The starting design is a 119-residue nanobody (VHH) modelled against a bacterial lactonase family protein, possibly one domain of it. Its CDR3 lies across the target's strands and provides most of the hydrophobic contact, while CDR1, CDR2 and a few framework residues touch the surface alongside. Structures and binding outcomes alike are computed, and none has been checked by experiment.

Target sequence: MTISDADARPRAVLGYLPDGTTNLVFADAQGTSRAVVGVEPDGSTHALFSDRAGKIRTLVGVGADGVPSVSVLNENQGGGSPEAP

Starting nanobody: QVQLQESGGGLVQAGGSLRLSCAASGITSDNYVMAWYRQTPGKQRERIAIIFDEGHTQYVDSVKGRFTISRDDAKNTMYLQMNSLIPEDTAVYYCNLLVLSPFQLRLFWGRGTQVTVSS

The predicted pose of the binder on its target:
Amino acid sequence: MTISDADARPRAVLGYLPDGTTNLVFADAQGTSRAVVGVEPDGSTHALFSDRAGKIRTLVGVGADGVPSVSVLNENQGGGSPEAP
Amino acid sequence: QVQLQESGGGLVQAGGSLRLSCAASGITSDNYVMAWYRQTPGKQRERIAIIFDEGHTQYVDSVKGRFTISRDDAKNTMYLQMNSLIPEDTAVYYCNLLVLSPFQLRLFWGRGTQVTVSS
């Protein structure tokens, strides 16, 4: 299922793939995927948000094992990696 | 077809170091997140490190300061440098890839590589 804007550009796509993947993807007018929610073939779930350049900035989910995860990127690194110069 | 190839596992003495690699092939998008998971028998698989496409990283507390995740985007390869290993690090280590394409989000797993830390 595809929802398009006035210029026939895809803006929302609800997809079911042969491998069992199901996601709802929202794209901006440049065709960049900006928000996604979905279920993967292994039963895990994810919600993902990217910026205008397509960089993933927020990723939340629950693994197939039931373990939740949250990753939110700010202007600096997360998770304790060495700082970039 | 995205495929993940892990390497670098093996047997190492406590206090030692090991470097794992995960090479990804068949990726058609620049937007992917890579992670390392590990699993001991009888326990749930645990994400221990994650690296984003701009190089931001996050670690669980049990490996912070000892493990370093990195990526080489020219080779579509992720690395896990494991230092100061302890027997509790013994596990199967899996690489994990989450790929964002224009209208799909896809999850891929490697087959795993065994790391065994002995005293």

Numbering is sequential along each chain and follows no antibody scheme. All substitutions are in the binder, and each variant is built on and compared with the template, meaning the best design so far.

The first variant carries Pro102Ala in CDR3, and its predicted affinity matches the template's. The proline only grazes target Ser33, and the alanine makes no consistent contact. The ring seems to contribute little, and Pro102 stays.

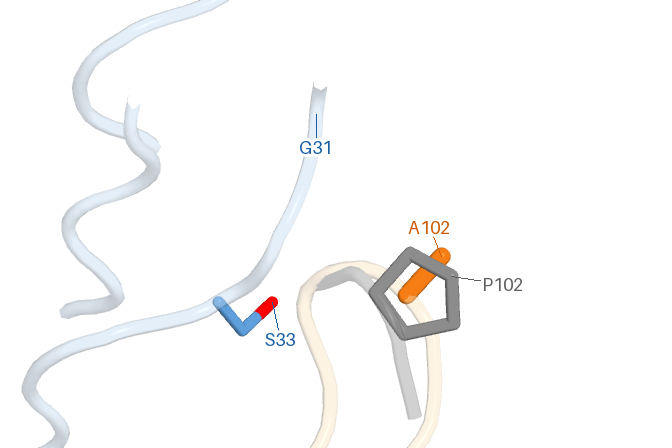
Pro102Ala near target Gly31 and Ser33, with the old side chain in gray, the new one in orange and target residues in blue. Here and below, any dashes link polar atoms that lie close in one sampled model; the text follows the consensus of the predictions, so the two can differ.

Computationally, the binder carrying Thr57Gly in CDR2 binds more favorably than the template and takes its place. The threonine brushes target Gly78 and Gly79, whereas the glycine has no lasting contact. Binder Asn31 gains packing against target Ile56, but binder Glu54 loses its salt bridge to target Arg57 and binder Gln58 its hydrogen bond to target Ser71. The contacts do not clearly explain the gain, though a more flexible backbone may let CDR2 settle differently.

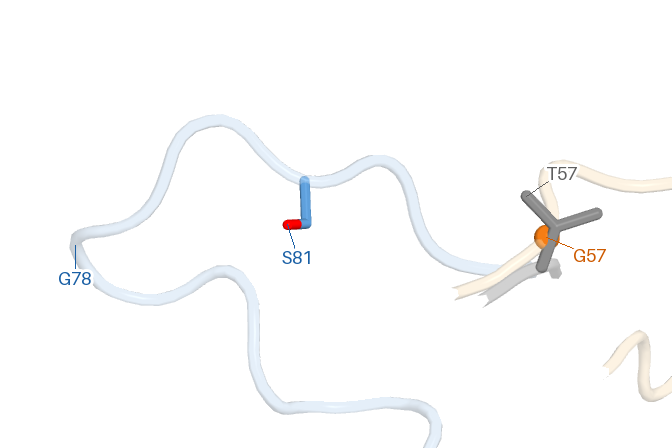
Thr57Gly near target Gly78 and Ser81.

For the variant combining Asn31Asp and Val33Gly in CDR1 with Phe103Gly and Leu105Ser in CDR3, the interface is predicted to be far worse, and the set is dropped. In the template, Asn31 hydrogen-bonds to the backbone of target Gly54 and joins Val33 against target Ile56. Phe103 covers target Pro10, Val13, Val25 and Ala27, while Leu105 rests on target Val36 and Leu48. The variant cannot be placed reliably on the target. Stripping away so much nonpolar surface is a likely cause, but no single substitution can be blamed.

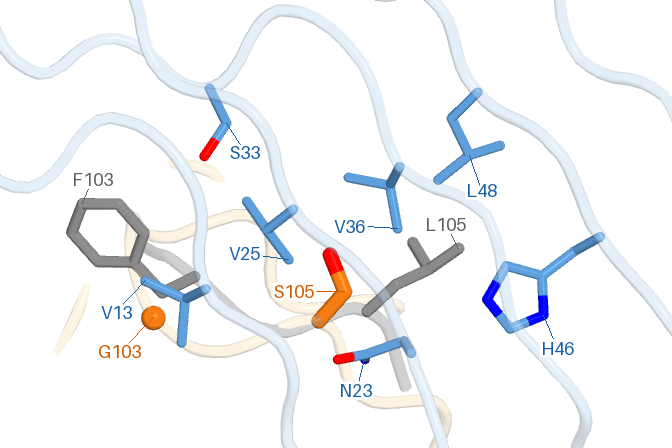
Leu105Ser and Phe103Gly with target Val13, Val25, Val36 and Leu48.

Swap in Leu98Arg in CDR3 and the design becomes a stronger predicted binder, which is carried forward. The leucine packs against target His46 and Leu59. The arginine keeps the Leu59 contact and forms a salt bridge with target Glu40, so its aliphatic stem and charged tip plausibly both find suitable partners. The pose also shifts: binder Glu54 pairs with target Lys55, and binder Phe103 leaves target Val25. The gain may therefore involve more than the arginine's own salt bridge.

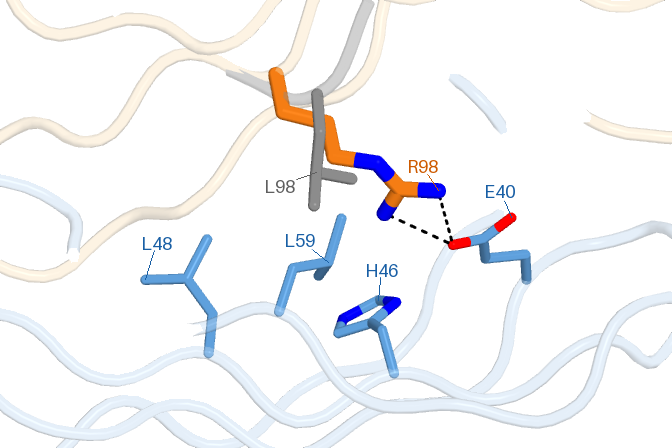
Leu98Arg with target Glu40, His46, Leu48 and Leu59.

With Leu100Glu and Leu105Thr together in CDR3, the binder is predicted to underperform the template by a wide margin, and neither is kept. Leu100 lies against target Ser33, Leu48 and Ile56, and Leu105 against target Val36, His46 and Leu48. Without them, no dependable binding pose emerges. A carboxylate is costly to bury on such a nonpolar patch, and threonine is shorter and more polar than leucine, so either could be responsible.

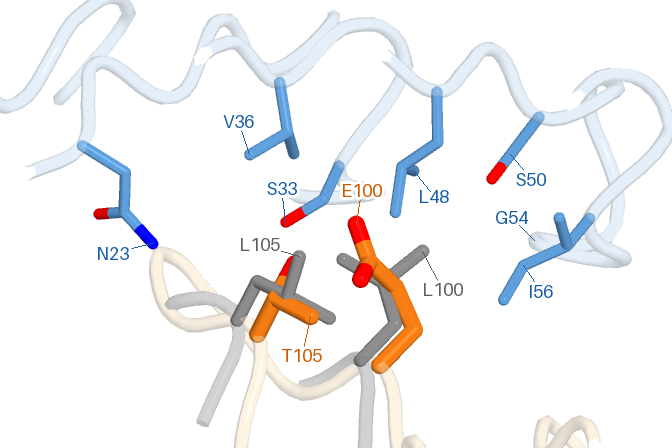
Leu105Thr and Leu100Glu with target Asn23, Val36, Leu48 and Ile56.

The Ser101Asn variant, in CDR3, has about the same predicted affinity as the template, which keeps its serine. Both residues hydrogen-bond to target Ser33 through their backbone, which probably explains why the side chain matters little.

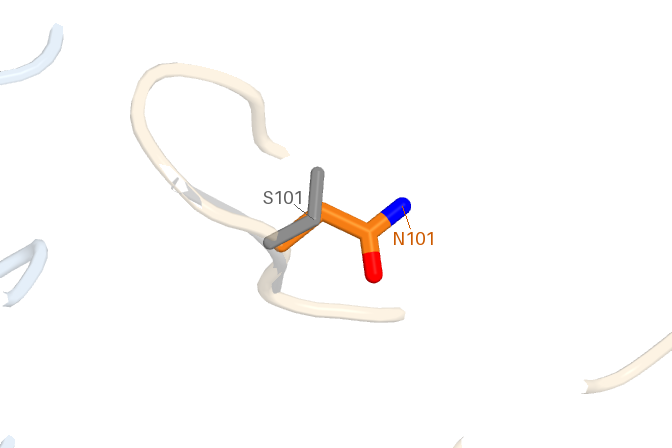
Ser101Asn, with no target residue close enough to be drawn.

In the computation, the binder carrying Phe52Arg in CDR2 binds less favorably than the template and is set aside. The phenylalanine spans target Ile56, Arg57, Thr58, Ser71, Val72 and Leu73. The arginine hydrogen-bonds to the target backbone at Ile56 and Leu73, but covers less of this surface and brings a positive charge close to target Arg57. Lost packing and charge repulsion likely outweigh the new bonds.

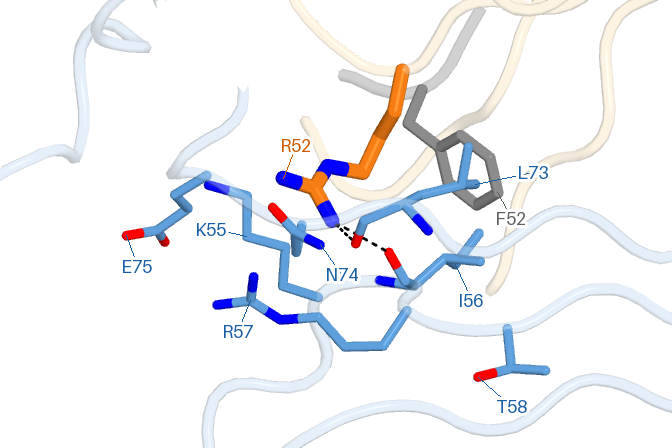
Phe52Arg with target Lys55, Ile56, Arg57 and Leu73.

For the Phe52Trp variant, the modelled interface binds worse, so Phe52 remains. Tryptophan touches the same target residues as phenylalanine, but binder Glu54 loses its salt bridge to target Lys55, and binder Asn31 comes off target Ile56. The larger ring may disturb its neighbors, which suggests that size matters here as well as aromatic character.

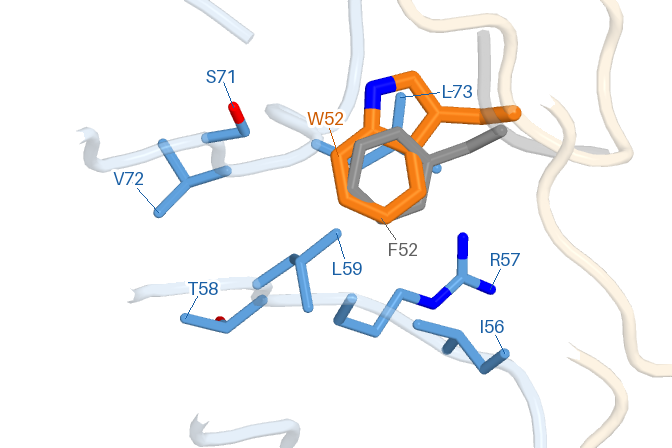
Phe52Trp with target Ile56, Thr58, Ser71, Val72 and Leu73.

Swap in Arg106Phe in CDR3 and the binder is expected to bind more strongly, making it the new template. In the preceding template, the arginine leans on target Pro18 and no longer has the salt bridge to target Asp19 seen in the starting design. The phenylalanine packs against target Leu17 instead. A neutral ring probably suits that leucine better than an unpaired charge does.

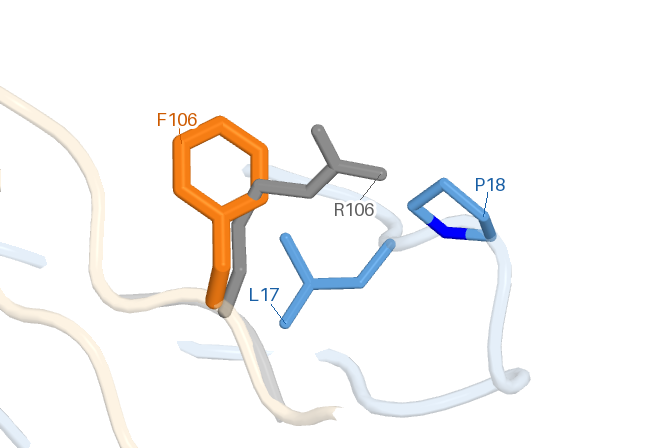
Arg106Phe beside target Leu17 and Pro18.

With Phe103Tyr and Leu107Ile in CDR3, the binder outperforms the template in the prediction, and both are adopted. Tyrosine preserves the packing on target Pro10, Val13, Ala27 and Gly31, along with the backbone hydrogen bond to target Ser33. Isoleucine keeps the contact with target Glu40 but gives up target His46, which binder Leu105 picks up. Binder Glu46 also moves away from the like charge of target Asp65. These modest rearrangements do not show which substitution helps.

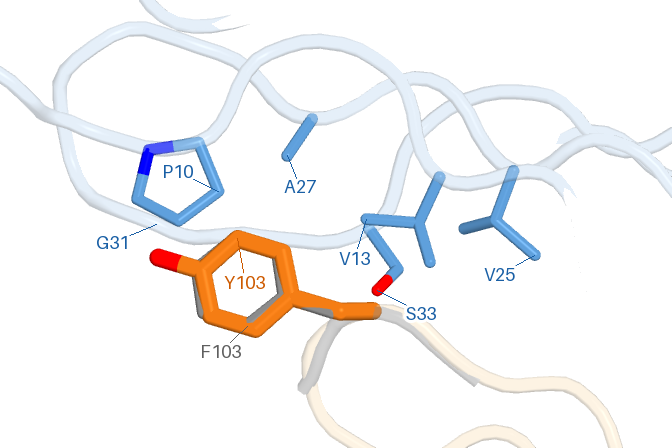
Phe103Tyr with target Pro10, Val13, Ala27, Gly31 and Ser33.

The Leu105Asn variant, in CDR3, has far lower predicted affinity than the template and is discarded. Leucine packs against target Val36, His46 and Leu48 while its backbone hydrogen-bonds to target Asn23. Asparagine loses that bond and only skims the site, and binder Asn31 also lets go of target Gly54 and Ile56. Since the two side chains are similar in size, the likely problem is a polar amide on a hydrophobic surface. This substitution alone is enough for a large loss, consistent with the combinations that put serine or threonine here.

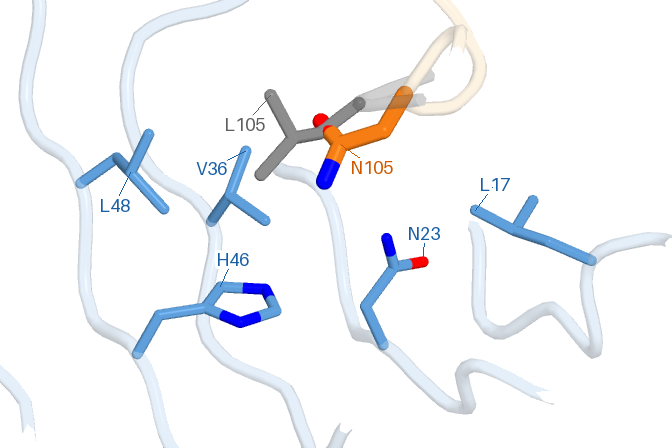
Leu105Asn with target Leu17, Asn23, Val36, His46 and Leu48.

Computationally, the binder carrying His56Asn in CDR2 binds comparably to the template, which is unchanged. The histidine has no persistent contact, while the asparagine hydrogen-bonds to the backbone of target Gly80. A bond to this glycine-rich and presumably mobile tail may be worth little.

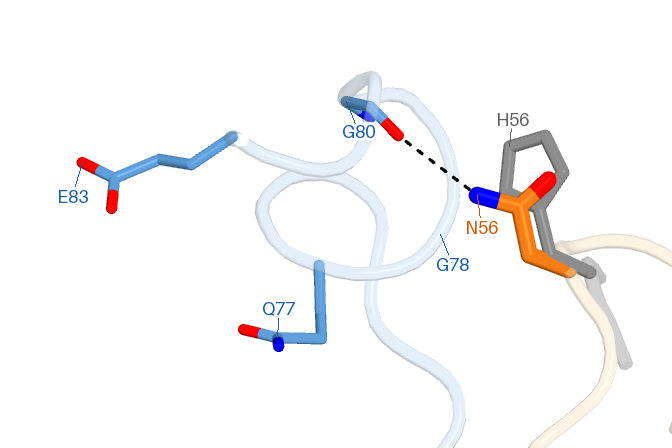
His56Asn near target Gln77, Gly78, Gly80 and Glu83.

For the variant with Val33Ala in CDR1 and Ser101Arg in CDR3, predicted binding is worse, and the pair is not retained. Alanine still touches target Ile56, and arginine keeps the backbone hydrogen bond to target Ser33. Binder Asp53 and Glu54 even gain salt bridges to target Arg57. Thinner coverage of Ile56, which binder Asn31 also leaves, could account for the loss, although a cost from the arginine cannot be excluded.

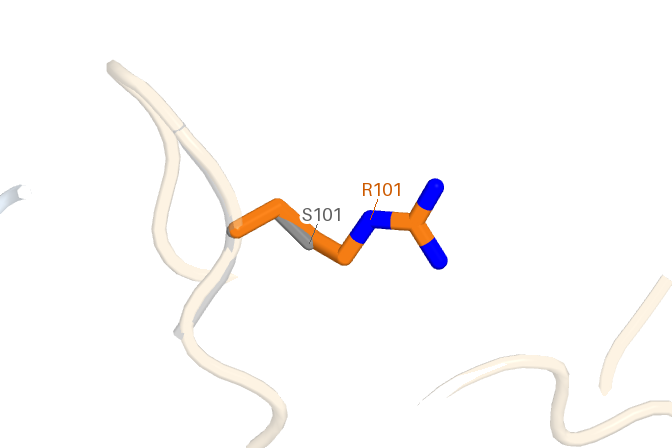
Ser101Arg, with no target residue near enough to be shown.

Swap in Leu100Met and Ile107Leu in CDR3 and the result is a weaker predicted binder, so the template stands. Methionine retains target Ser33 and Ile56 but trades target Leu48 for Val36. Leucine at 107 touches target Glu40 just as isoleucine does, while binder Glu46 returns to the vicinity of target Asp65. The flexible methionine may fit less snugly, or the reversal at 107 may undo part of an earlier gain.

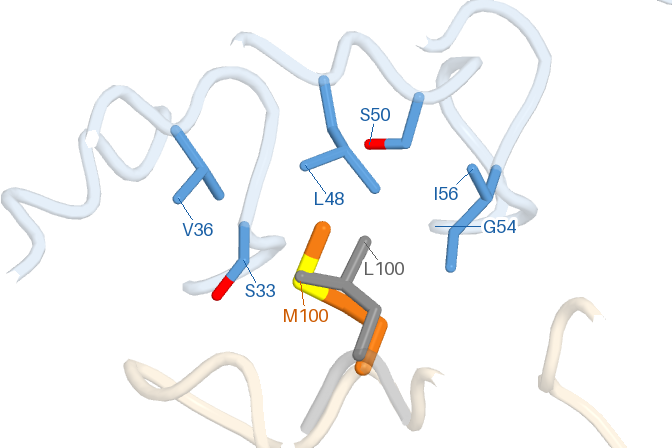
Leu100Met with target Ser33, Val36, Leu48 and Ile56.

With Gly55Thr in CDR2, the binder is predicted to perform like the template, which keeps its glycine. That glycine lightly touches target Leu73 and Asn74, and the threonine makes no stable contact. Small gains and losses elsewhere appear to cancel.

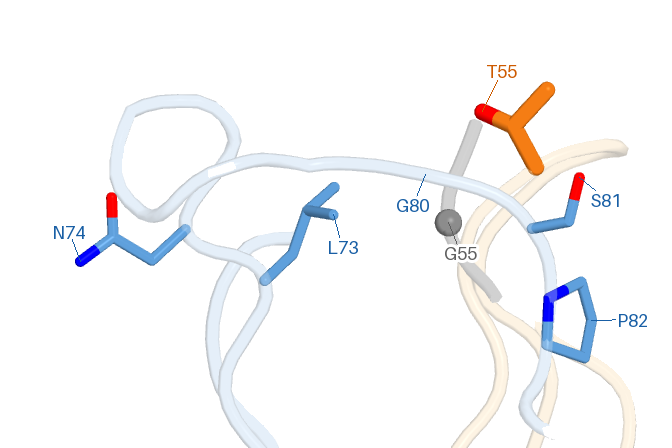
Gly55Thr near target Leu73, Asn74 and Gly80.

The Ile107His variant, in CDR3, has lower predicted affinity than the template, so Ile107 stays. Histidine keeps the contact with target Glu40 and adds target Thr21 and His46, while binder Leu105 loses its packing on His46. Touching more residues does not ensure a better fit, and the polar ring may crowd a spot that suits the compact isoleucine.

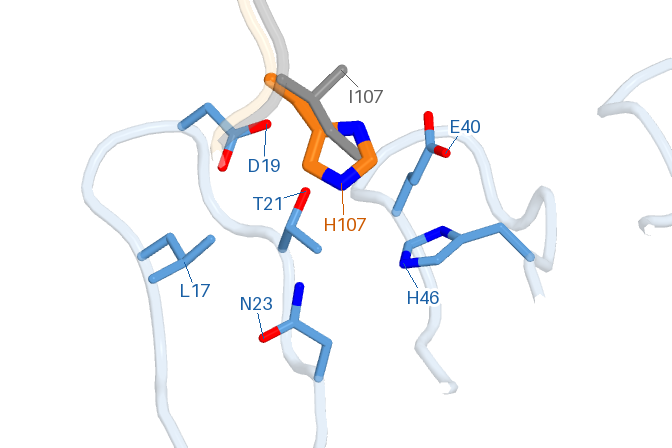
Ile107His with target Thr21, Asn23, Glu40 and His46.

In the model, the binder carrying Phe106Tyr in CDR3 binds much as the template does, and Phe106 is retained. By now the phenylalanine only grazes target Leu17, and the tyrosine has no regular contact. The earlier gain at this position may thus owe as much to removing arginine as to packing a ring.

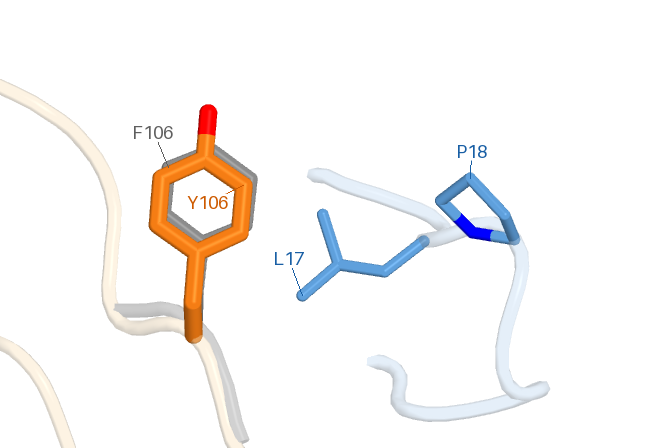
Phe106Tyr beside target Leu17 and Pro18.

For the variant with Glu54Ile and Gly55Pro in CDR2, the interface is predicted to bind no differently, and neither is carried forward. Isoleucine packs against target Leu73, which the glutamate hardly reaches, while proline loses the glycine's faint contacts. Binder Asp53 switches its salt bridge from target Lys55 to Arg57, and binder Phe52 slips off target Val72. This turn seems to tolerate quite different chemistry.

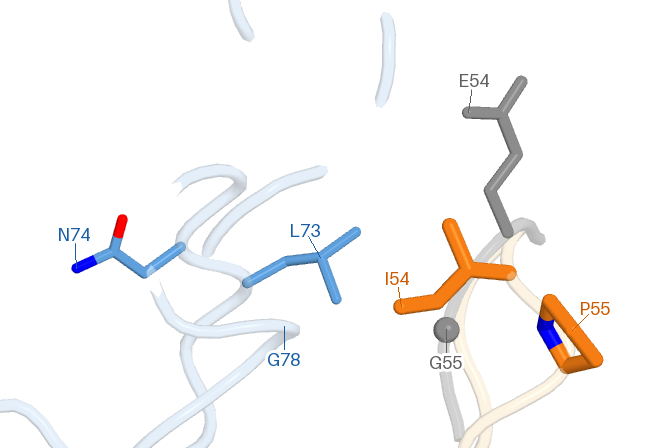
Glu54Ile and Gly55Pro near target Leu73, Asn74 and Gly78.

Swap in Val33Ile in CDR1 with Ile50Leu, Gly55Thr and His56Asn in CDR2, and the design ends up a stronger predicted binder that becomes the template. Ile33 keeps the contact with target Ile56 using a larger side chain. Leu50 packs against target Leu59, where the old isoleucine met target Ser71, and binder Arg98 gives up Leu59. Thr55 has no steady partner, while Asn56 now rests on target Leu73. Gly55Thr and His56Asn each make little difference alone, which points toward hydrophobic fit at 33 or 50, though the four may act together.

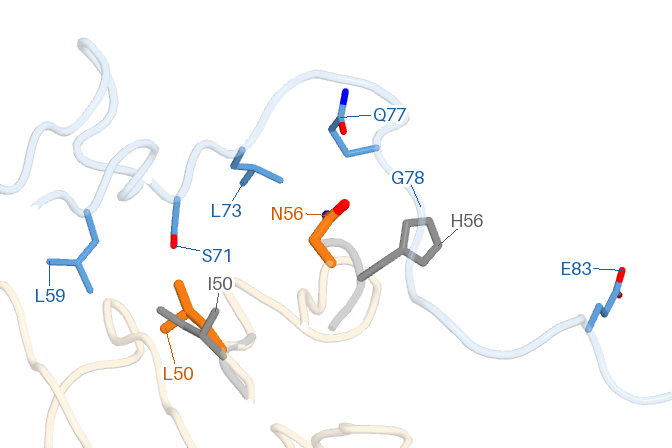
His56Asn and Ile50Leu with target Leu59, Ser71, Leu73 and Gln77.

This last variant is the best overall, with a confidently modelled interface and far better predicted binding than the starting design. It carries Val33Ile, Ile50Leu, Gly55Thr, His56Asn, Thr57Gly, Leu98Arg, Phe103Tyr, Arg106Phe and Leu107Ile.

Final nanobody: QVQLQESGGGLVQAGGSLRLSCAASGITSDNYIMAWYRQTPGKQRERIALIFDETNGQYVDSVKGRFTISRDDAKNTMYLQMNSLIPEDTAVYYCNLRVLSPYQLFIFWGRGTQVTVSS

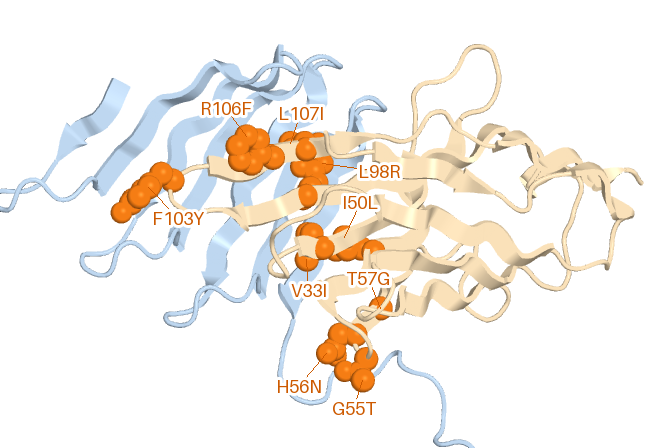
The final complex, with the target in pale blue, the binder in pale orange and side chains that differ from the start as orange spheres.

Against this target, the predictions favor a hydrophobic CDR3 face held to target Asn23 and Ser33 by backbone hydrogen bonds. The clearest preference is for Leu105 over target Val36 and Leu48. Beside it, the favored designs have Leu100 against target Leu48 and Ile56, and an aromatic ring at 103 over target Pro10, Val13 and Ala27. Phe52 is preferred on the patch from target Ile56 to Leu73, with aliphatic support at 33 and 50 that is tested only in combination.

Around this core, the predictions favor Arg98 paired with target Glu40, isoleucine at 107, a neutral aromatic at 106 and glycine at 57. Binder positions 54 to 56, 101 and 102 appear more forgiving. They disfavor polar residues at 105, arginine or tryptophan at 52, histidine at 107, and combinations that shrink or add charge to the hydrophobic core. Extra hydrogen bonds and salt bridges at the rim do not appear to compensate for poorer packing.